A minibinder against a DUF3764 domain-containing protein

The starting design was a 78-residue helical minibinder that lay with its first two helices against a largely helical face of a DUF3764 domain-containing protein from Chloroflexota. All structures and binding outcomes described here were computed, and none was measured.

Target sequence: MSTIMVINNTVEDYDRWRAIFDSQKDARLEYGIVQKALYQNKAEPNKVIGIFEVEDMARVQAYMKHIEEAGIMDDAGLIDNQATPVNDVS

Starting binder sequence: MTEKERKARRLRRRLRRKLRRLTGDIELIAKASSQYYRFQVALANGKKDVDLTPLDKFPEDVKKAVEKAVEDFRKVLQ

The two are predicted to dock like this:
């Protein structure tokens, strides 16, 4: 059974962050994280909302540790990341 | 933090510095850094024979830098 996760990121520069984010597609897949949607705030271009299907939260935490320990968060200019698992109530 | 974890972090930082000297391509640096961390985790979990074929898609100088860093980490685990 999978979970939907909503991500709210604030980043230093969208284009720099996006290049790094795109480079991590294979790494995310290895942690059971599949992108379903990606949105950029209209008024705040450096605020991003992502919708991901995830295998479980423990694997998401492992992925977050991965990108921190590999130095990727710093390279991407990640200022803030808020991750919220959600139920589909539609 | 253990001495092995400390050495592992130092090796990751060393690789990132070398990659920045080899290329200005931030995506490539991120991909190679990410792949190296995954190798470190596999080796630390007791996997003797990590599959290095993911490195074949990198430019040769980047591939060699990561291979060297993998060997350096094997020595840390001995």
């Amino acid at each position: 059974m999978s979970t939907i996760m909503v991500i709210n990121n604030t980043v230093e520069d969208y284009d720099r962050w996006r290049a790094i984010f795109d480079s991590q597609k294979d790494a995310r897949l290895e942690y059971g994280i599949v992108q379903k949607a990606l949105y950029q705030n209209k008024a705040e271009p450096n605020k991003v909302i992502g919708i991901f299907e995830v295998e479980d939260m423990a694997r998401v935490q492992a992925y977050m540790k991965h990108i921190e320990e590999a130095g990727i968060m710093d390279d991407a200019g990640l200022i803030d990341n808020q991750a919220t698992p959600v139920n589909d109530v539609s | 933090m253990t001495e092995k974890e400390r050495k592992a972090r130092r090796l990751r930082r060393r690789l990132r510095r070398k990659l920045r000297r080899l290329t200005g391509d931030i995506e490539l640096i991120a991909k190679a850094s990410s792949q190296y961390y995954r190798f470190q985790v596999a080796l630390a979990n007791g996997k003797k024979d990590v599959d290095l074929t993911p490195l074949d898609k990198f430019p040769e100088d980047v591939k060699k830098a990561v291979e060297k860093a993998v060997e350096d980490f094997r020595k840390v685990l001995q």

On binder helix 1, R9 and R12 formed salt bridges with target E69, while R16 rested on target G71 and paired with D75. On helix 2, I26, E27, A30 and K31 covered target R16, A19, I20 and S23. Binder S34 hydrogen-bonded to target Q24 and H66, binder Y37 lay across target H66, E69 and A70, and binder R38 paired with target E30. Each variant was made from the incumbent, the best design up to that point, and compared with it.

After the replacements R to D at position 12, A to P at 30, K to E at 31 and Y to L at 37, the binder was predicted to lose affinity. It could not be placed reliably. An aspartate might repel target E69, which binder R12 had held, and a proline might distort helix 2, but neither could be singled out. The starting design remained the incumbent.

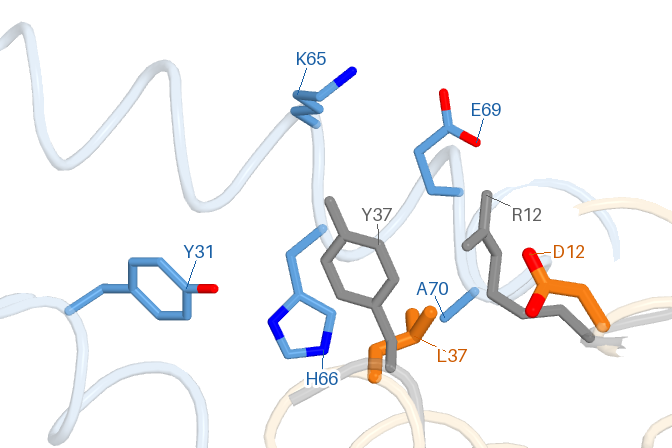
Y to L at 37 and R to D at 12, overlaid on the earlier pose near target H66, E69 and A70, with old side chains gray, new ones orange and target residues blue. Dashes in these pictures mark polar contacts in a single prediction; some don't hold up in repeat predictions, and the text doesn't count them.

Predicted binding with I to M at position 26 worsened. The isoleucine had fitted against target R16, A19 and I20, whereas the methionine variant had no dependable placement. A longer, more flexible chain may have suited this patch poorly, and it was dropped.

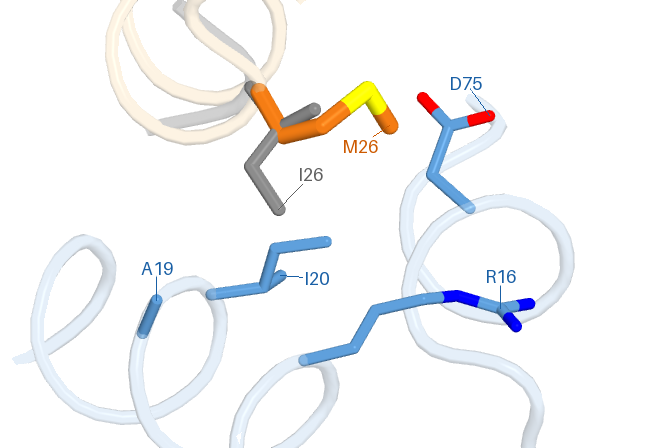
I to M at 26, with target R16, A19, I20 and D75.

Binding was examined for E to A at position 27 with D to N at 56, and the prediction was a large gain. The glutamate had pressed against target A19 and S23; alanine only grazed them, and binder A30 now reached target I72. Removing a charge from this close approach plausibly helped, though position 56 may have contributed despite making no lasting contact. Both replacements entered the incumbent.

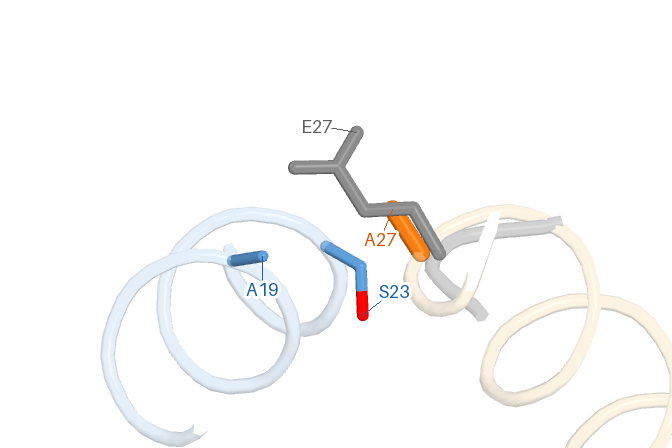
E to A at 27, with target A19 and S23.

The modelled interaction benefited from I to V at position 26. Valine kept the contact with target I20 but gave up R16 and A19, and binder A30 drew away from target I72. Fewer contacts did not explain a gain, although the poorer result with methionine also suggested limited room. Valine was carried forward.

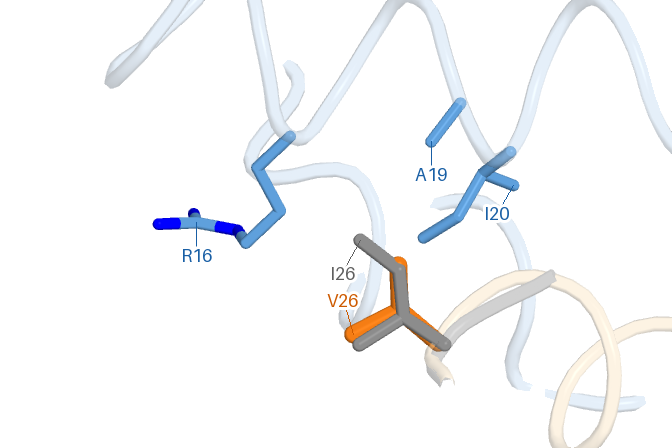
I to V at 26, with target R16, A19 and I20.

With A to T at position 30 and R to H at 38 in place, the binder was predicted to underperform the incumbent by far. It adopted a different pose. T30 brushed target I79, D80 and N81 instead of sitting on I20, and H38 lacked the arginine's salt bridge to target E30 and contact with H66. Crowding at 30 or lost charge at 38 could have been responsible, and neither replacement was kept.

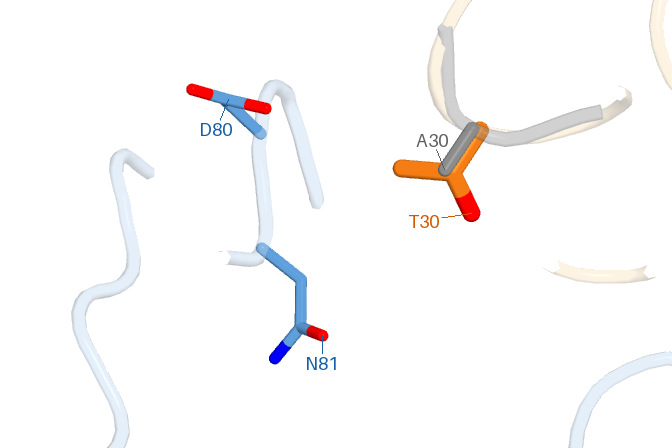
A to T at 30, with the old binder overlaid on the new pose near target D80 and N81.

After S to F at position 33, the binder showed a large loss in predicted affinity. Serine had just reached target A70, and the variant had no reliable pose. The gap was probably too narrow for a ring, and serine stayed.

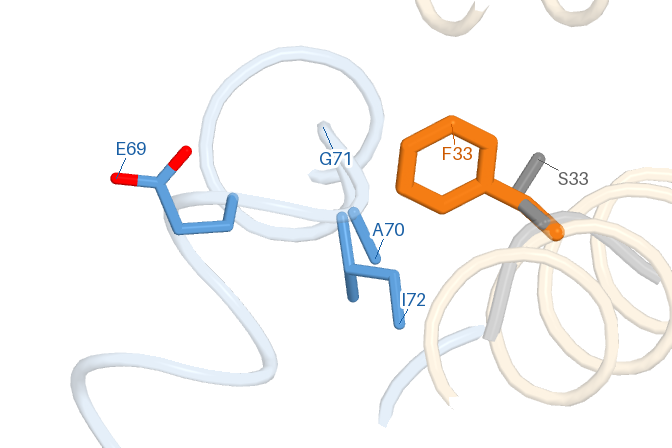
S to F at 33, overlaid on the earlier pose near target E69, A70, G71 and I72.

Computed binding with R to L at position 16 worsened sharply. The arginine had hydrogen-bonded to the backbone of target A70 and lain against G71. Leucine offers no side-chain hydrogen bond, which may explain why the variant could not be placed with confidence. Arginine was retained.

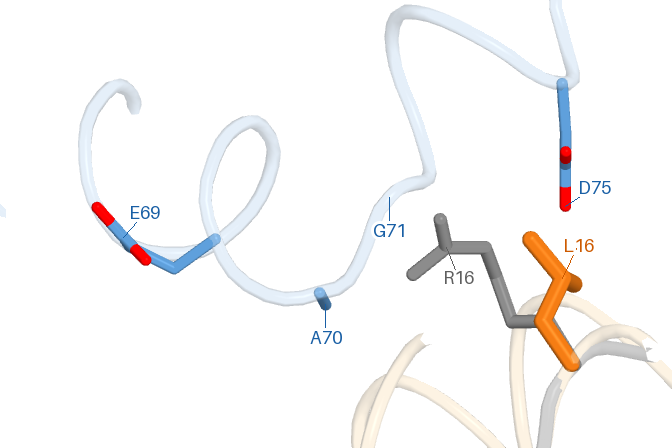
R to L at 16, overlaid on the earlier pose near target E69, A70, G71 and D75.

For Y to F at position 37, the predicted result was a large loss relative to the incumbent. Both rings lay against target H66, E69 and A70, so the contacts did not account for it. The hydroxyl, their only chemical difference, presumably mattered in these polar surroundings. Tyrosine stayed.

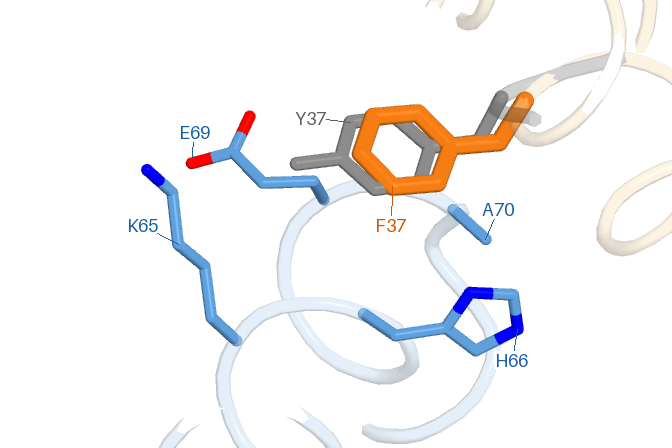
Y to F at 37, with target K65, H66, E69 and A70.

The modelled interaction was essentially unaffected by K to R at position 31. Lysine had leaned on target S23; arginine skimmed S23 and Q24, while binder R16 gained contact with target A70. Neither long cation found a charged partner, which may explain the parity. The incumbent stood.

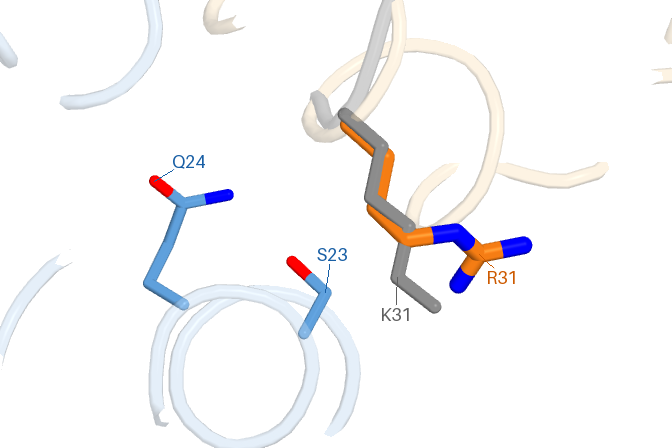
K to R at 31, with target S23 and Q24.

With V to I at position 26 and K to L at 31, the binder was predicted to fall far below the incumbent. The old residues had met target I20 and S23 respectively, and the variant had no trustworthy placement. Isoleucine had already proved less favorable than valine, but leucine's share was not isolated. Both were discarded.

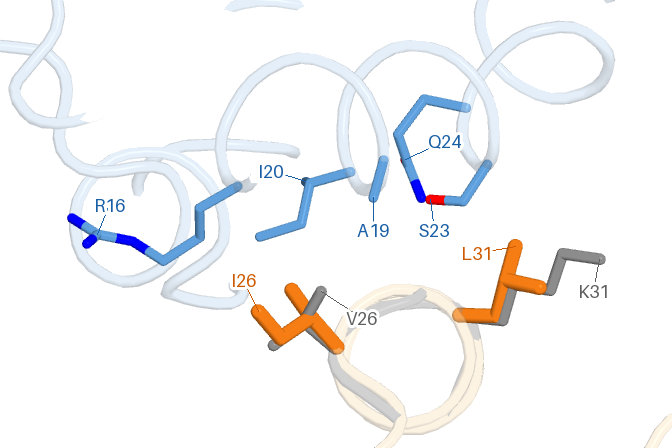
V to I at 26 and K to L at 31, overlaid on the earlier pose near target R16, A19, I20, S23 and Q24.

After R to K at position 20, L to A at 22, Y to F at 36 and F to Y at 39, the binder gained predicted affinity. K20 preserved the arginine's salt bridge to target D75, and the other three positions made no persistent target contact before or after. Binder Y37 lost touch with target A70. The contacts left the gain unexplained, and all four replacements passed into the incumbent.

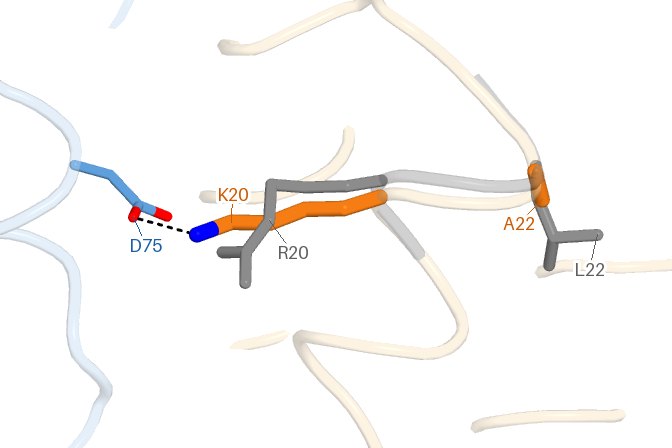
R to K at 20 and L to A at 22, with target D75.

Predicted binding with K to A at position 31 improved. Where lysine had rested on target S23, alanine barely reached S23 and Q24, but its neighbors gained. Binder A27 met target A19, and binder A30 contacted target I72 and made a backbone hydrogen bond to Q24. The smaller residue apparently let helix 2 settle closer, and this variant became the incumbent.

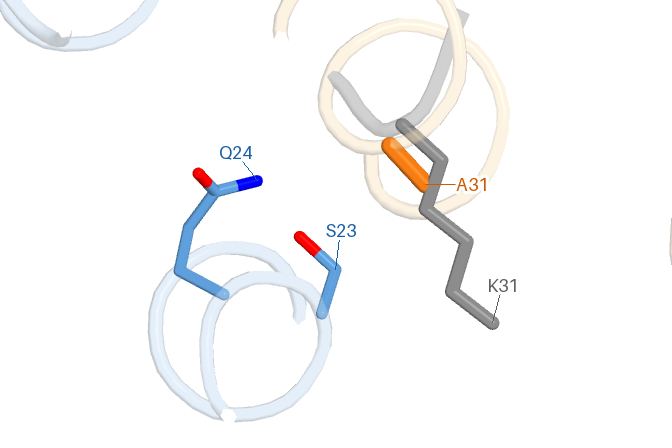
K to A at 31, with target S23 and Q24.

Binding was examined for Y to K at position 37, and the computed result was a large loss. Lysine kept the tyrosine's contacts with target H66 and E69, added A70 and formed a salt bridge to E69. However, binder R9 and R12 both lost their bridges to E69, and binder S34 lost its packing against target H66. The new cation seemed to compete for an acid already in use, and it was rejected.

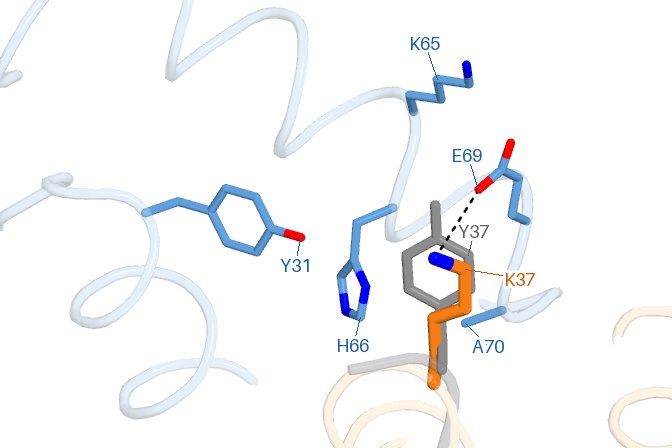
Y to K at 37, with target Y31, K65, H66, E69 and A70.

The predicted interaction suffered greatly with S to N at position 33 and S to F at 34. Binder S33 had lain just beside target A70, and S34 had hydrogen-bonded to target Q24 and H66. The variant had no dependable pose. Phenylalanine could not make those bonds and both replacements added bulk, though their effects were not separated. Both serines stayed.

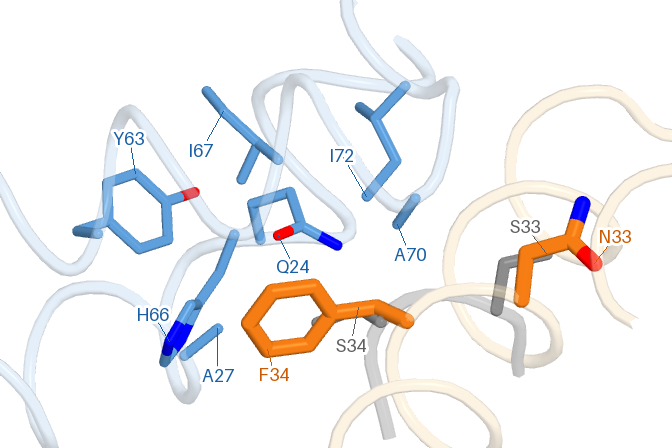
S to F at 34 and S to N at 33, with target Q24, H66, A70 and their neighbors.

With K to R at position 20, the binder roughly matched the incumbent in predicted binding. Either residue paired with target D75, while binder R16 traded its own D75 bridge for a hydrogen bond to the backbone of target A70. Either cation appeared adequate, so the earlier four-replacement gain probably owed little to this position. Lysine remained.

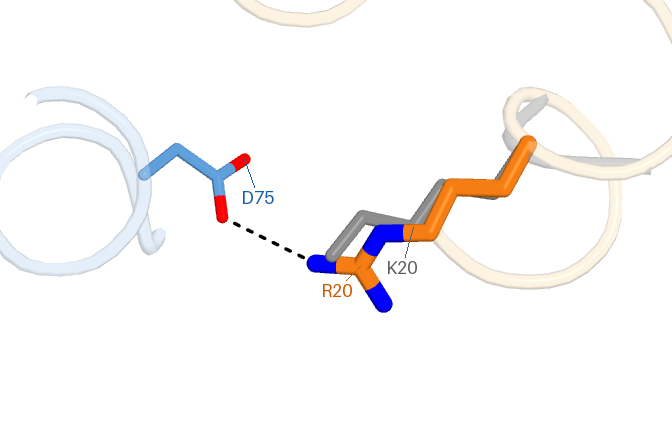
K to R at 20, with target D75.

After R to I at position 12 and K to R at 57, the binder lost predicted affinity. R57 preserved the lysine's salt bridge to target D26. I12 touched target A70 but gave up the arginine's salt bridge, backbone hydrogen bond and packing with target E69. That loss was the likelier cause, despite new bonds from binder R16 to the target backbone at A70 and G71. The incumbent stood.

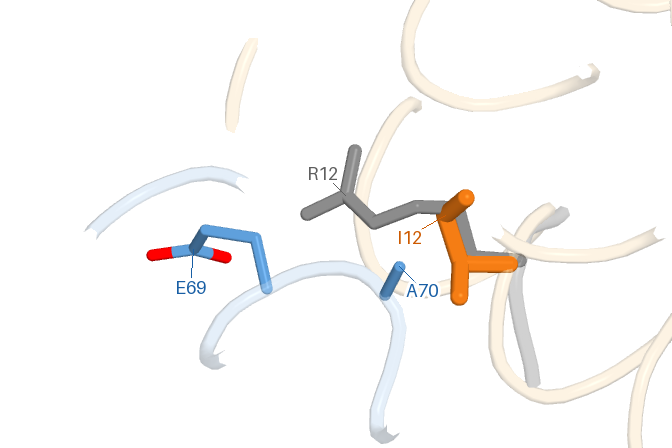
R to I at 12, with target E69 and A70.

Computed binding with R to K at position 12 worsened greatly. Lysine kept the salt bridge to target E69 and hydrogen-bonded to H66, but lost the bond to the E69 backbone. Binder S34, Y37 and R38 lost packing against target H66, E69 and Y31 respectively, although other contacts appeared. Charge alone seemed insufficient, perhaps because arginine's broad guanidinium group could engage side chain and backbone together. Arginine stayed.

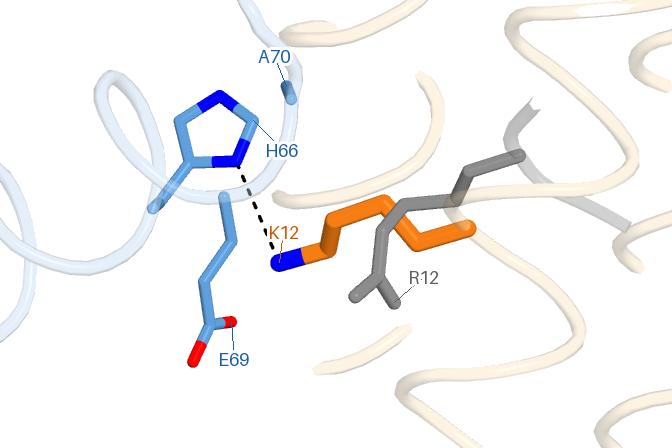
R to K at 12, with target H66, E69 and A70.

For A to T at position 31, the predicted result was a loss relative to the incumbent. Both residues only skimmed target S23 and Q24. With threonine, however, binder A27 left target A19, binder A30 lost its backbone bond to target Q24, and binder R16 released target D75. The branched side chain may have prevented the close seating that alanine allowed, and it was not kept.

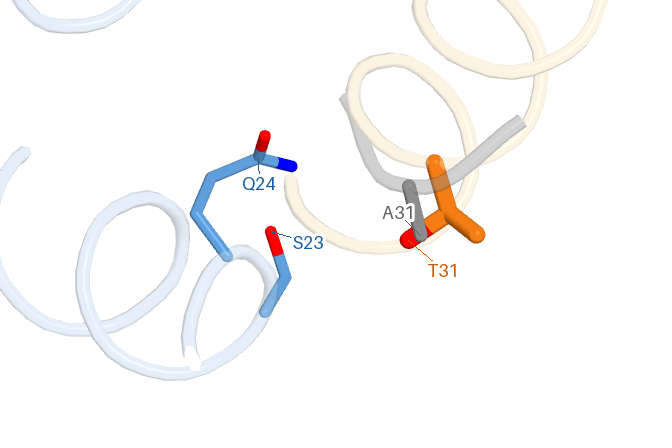
A to T at 31, with target S23 and Q24.

The best design overall was the variant that introduced alanine at 31. It carried K20, A22, V26, A27, A31, F36, Y39 and N56, had a confidently modelled interface, and was predicted to bind far better than the start.

Final binder sequence: MTEKERKARRLRRRLRRKLKRATGDVALIAAASSQFYRYQVALANGKKDVDLTPLNKFPEDVKKAVEKAVEDFRKVLQ

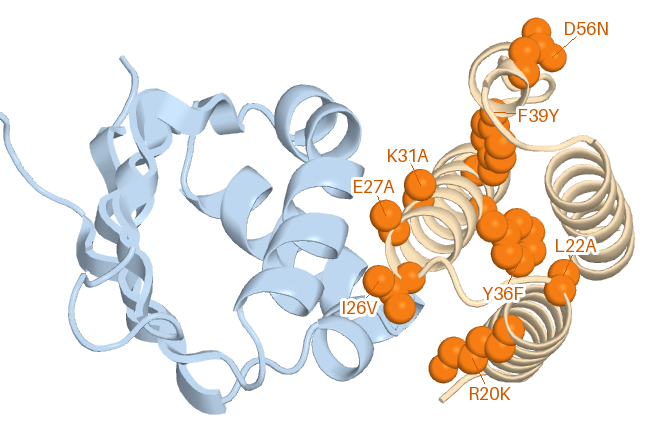
The final complex, with the target pale blue, the binder pale orange and side chains that differ from the start as orange spheres.

The predictions favored a binder that met the target's acids with positive side chains: R9 and R12 for target E69, R16 and either lysine or arginine at 20 for target D75, R38 for target E30 and K57 for target D26. Arginine in particular was preferred at 12, and tyrosine at 37 against target H66 and E69. Along helix 2 they favored small residues, with valine at 26, alanines at 27, 30 and 31 over the target surface from A19 to Q24, and serines at 33 and 34, the latter bonding to target Q24 and H66. They weighed against added bulk on that face, nonpolar residues at 12 or 16, and either removing the hydroxyl at 37 or placing a competing cation there.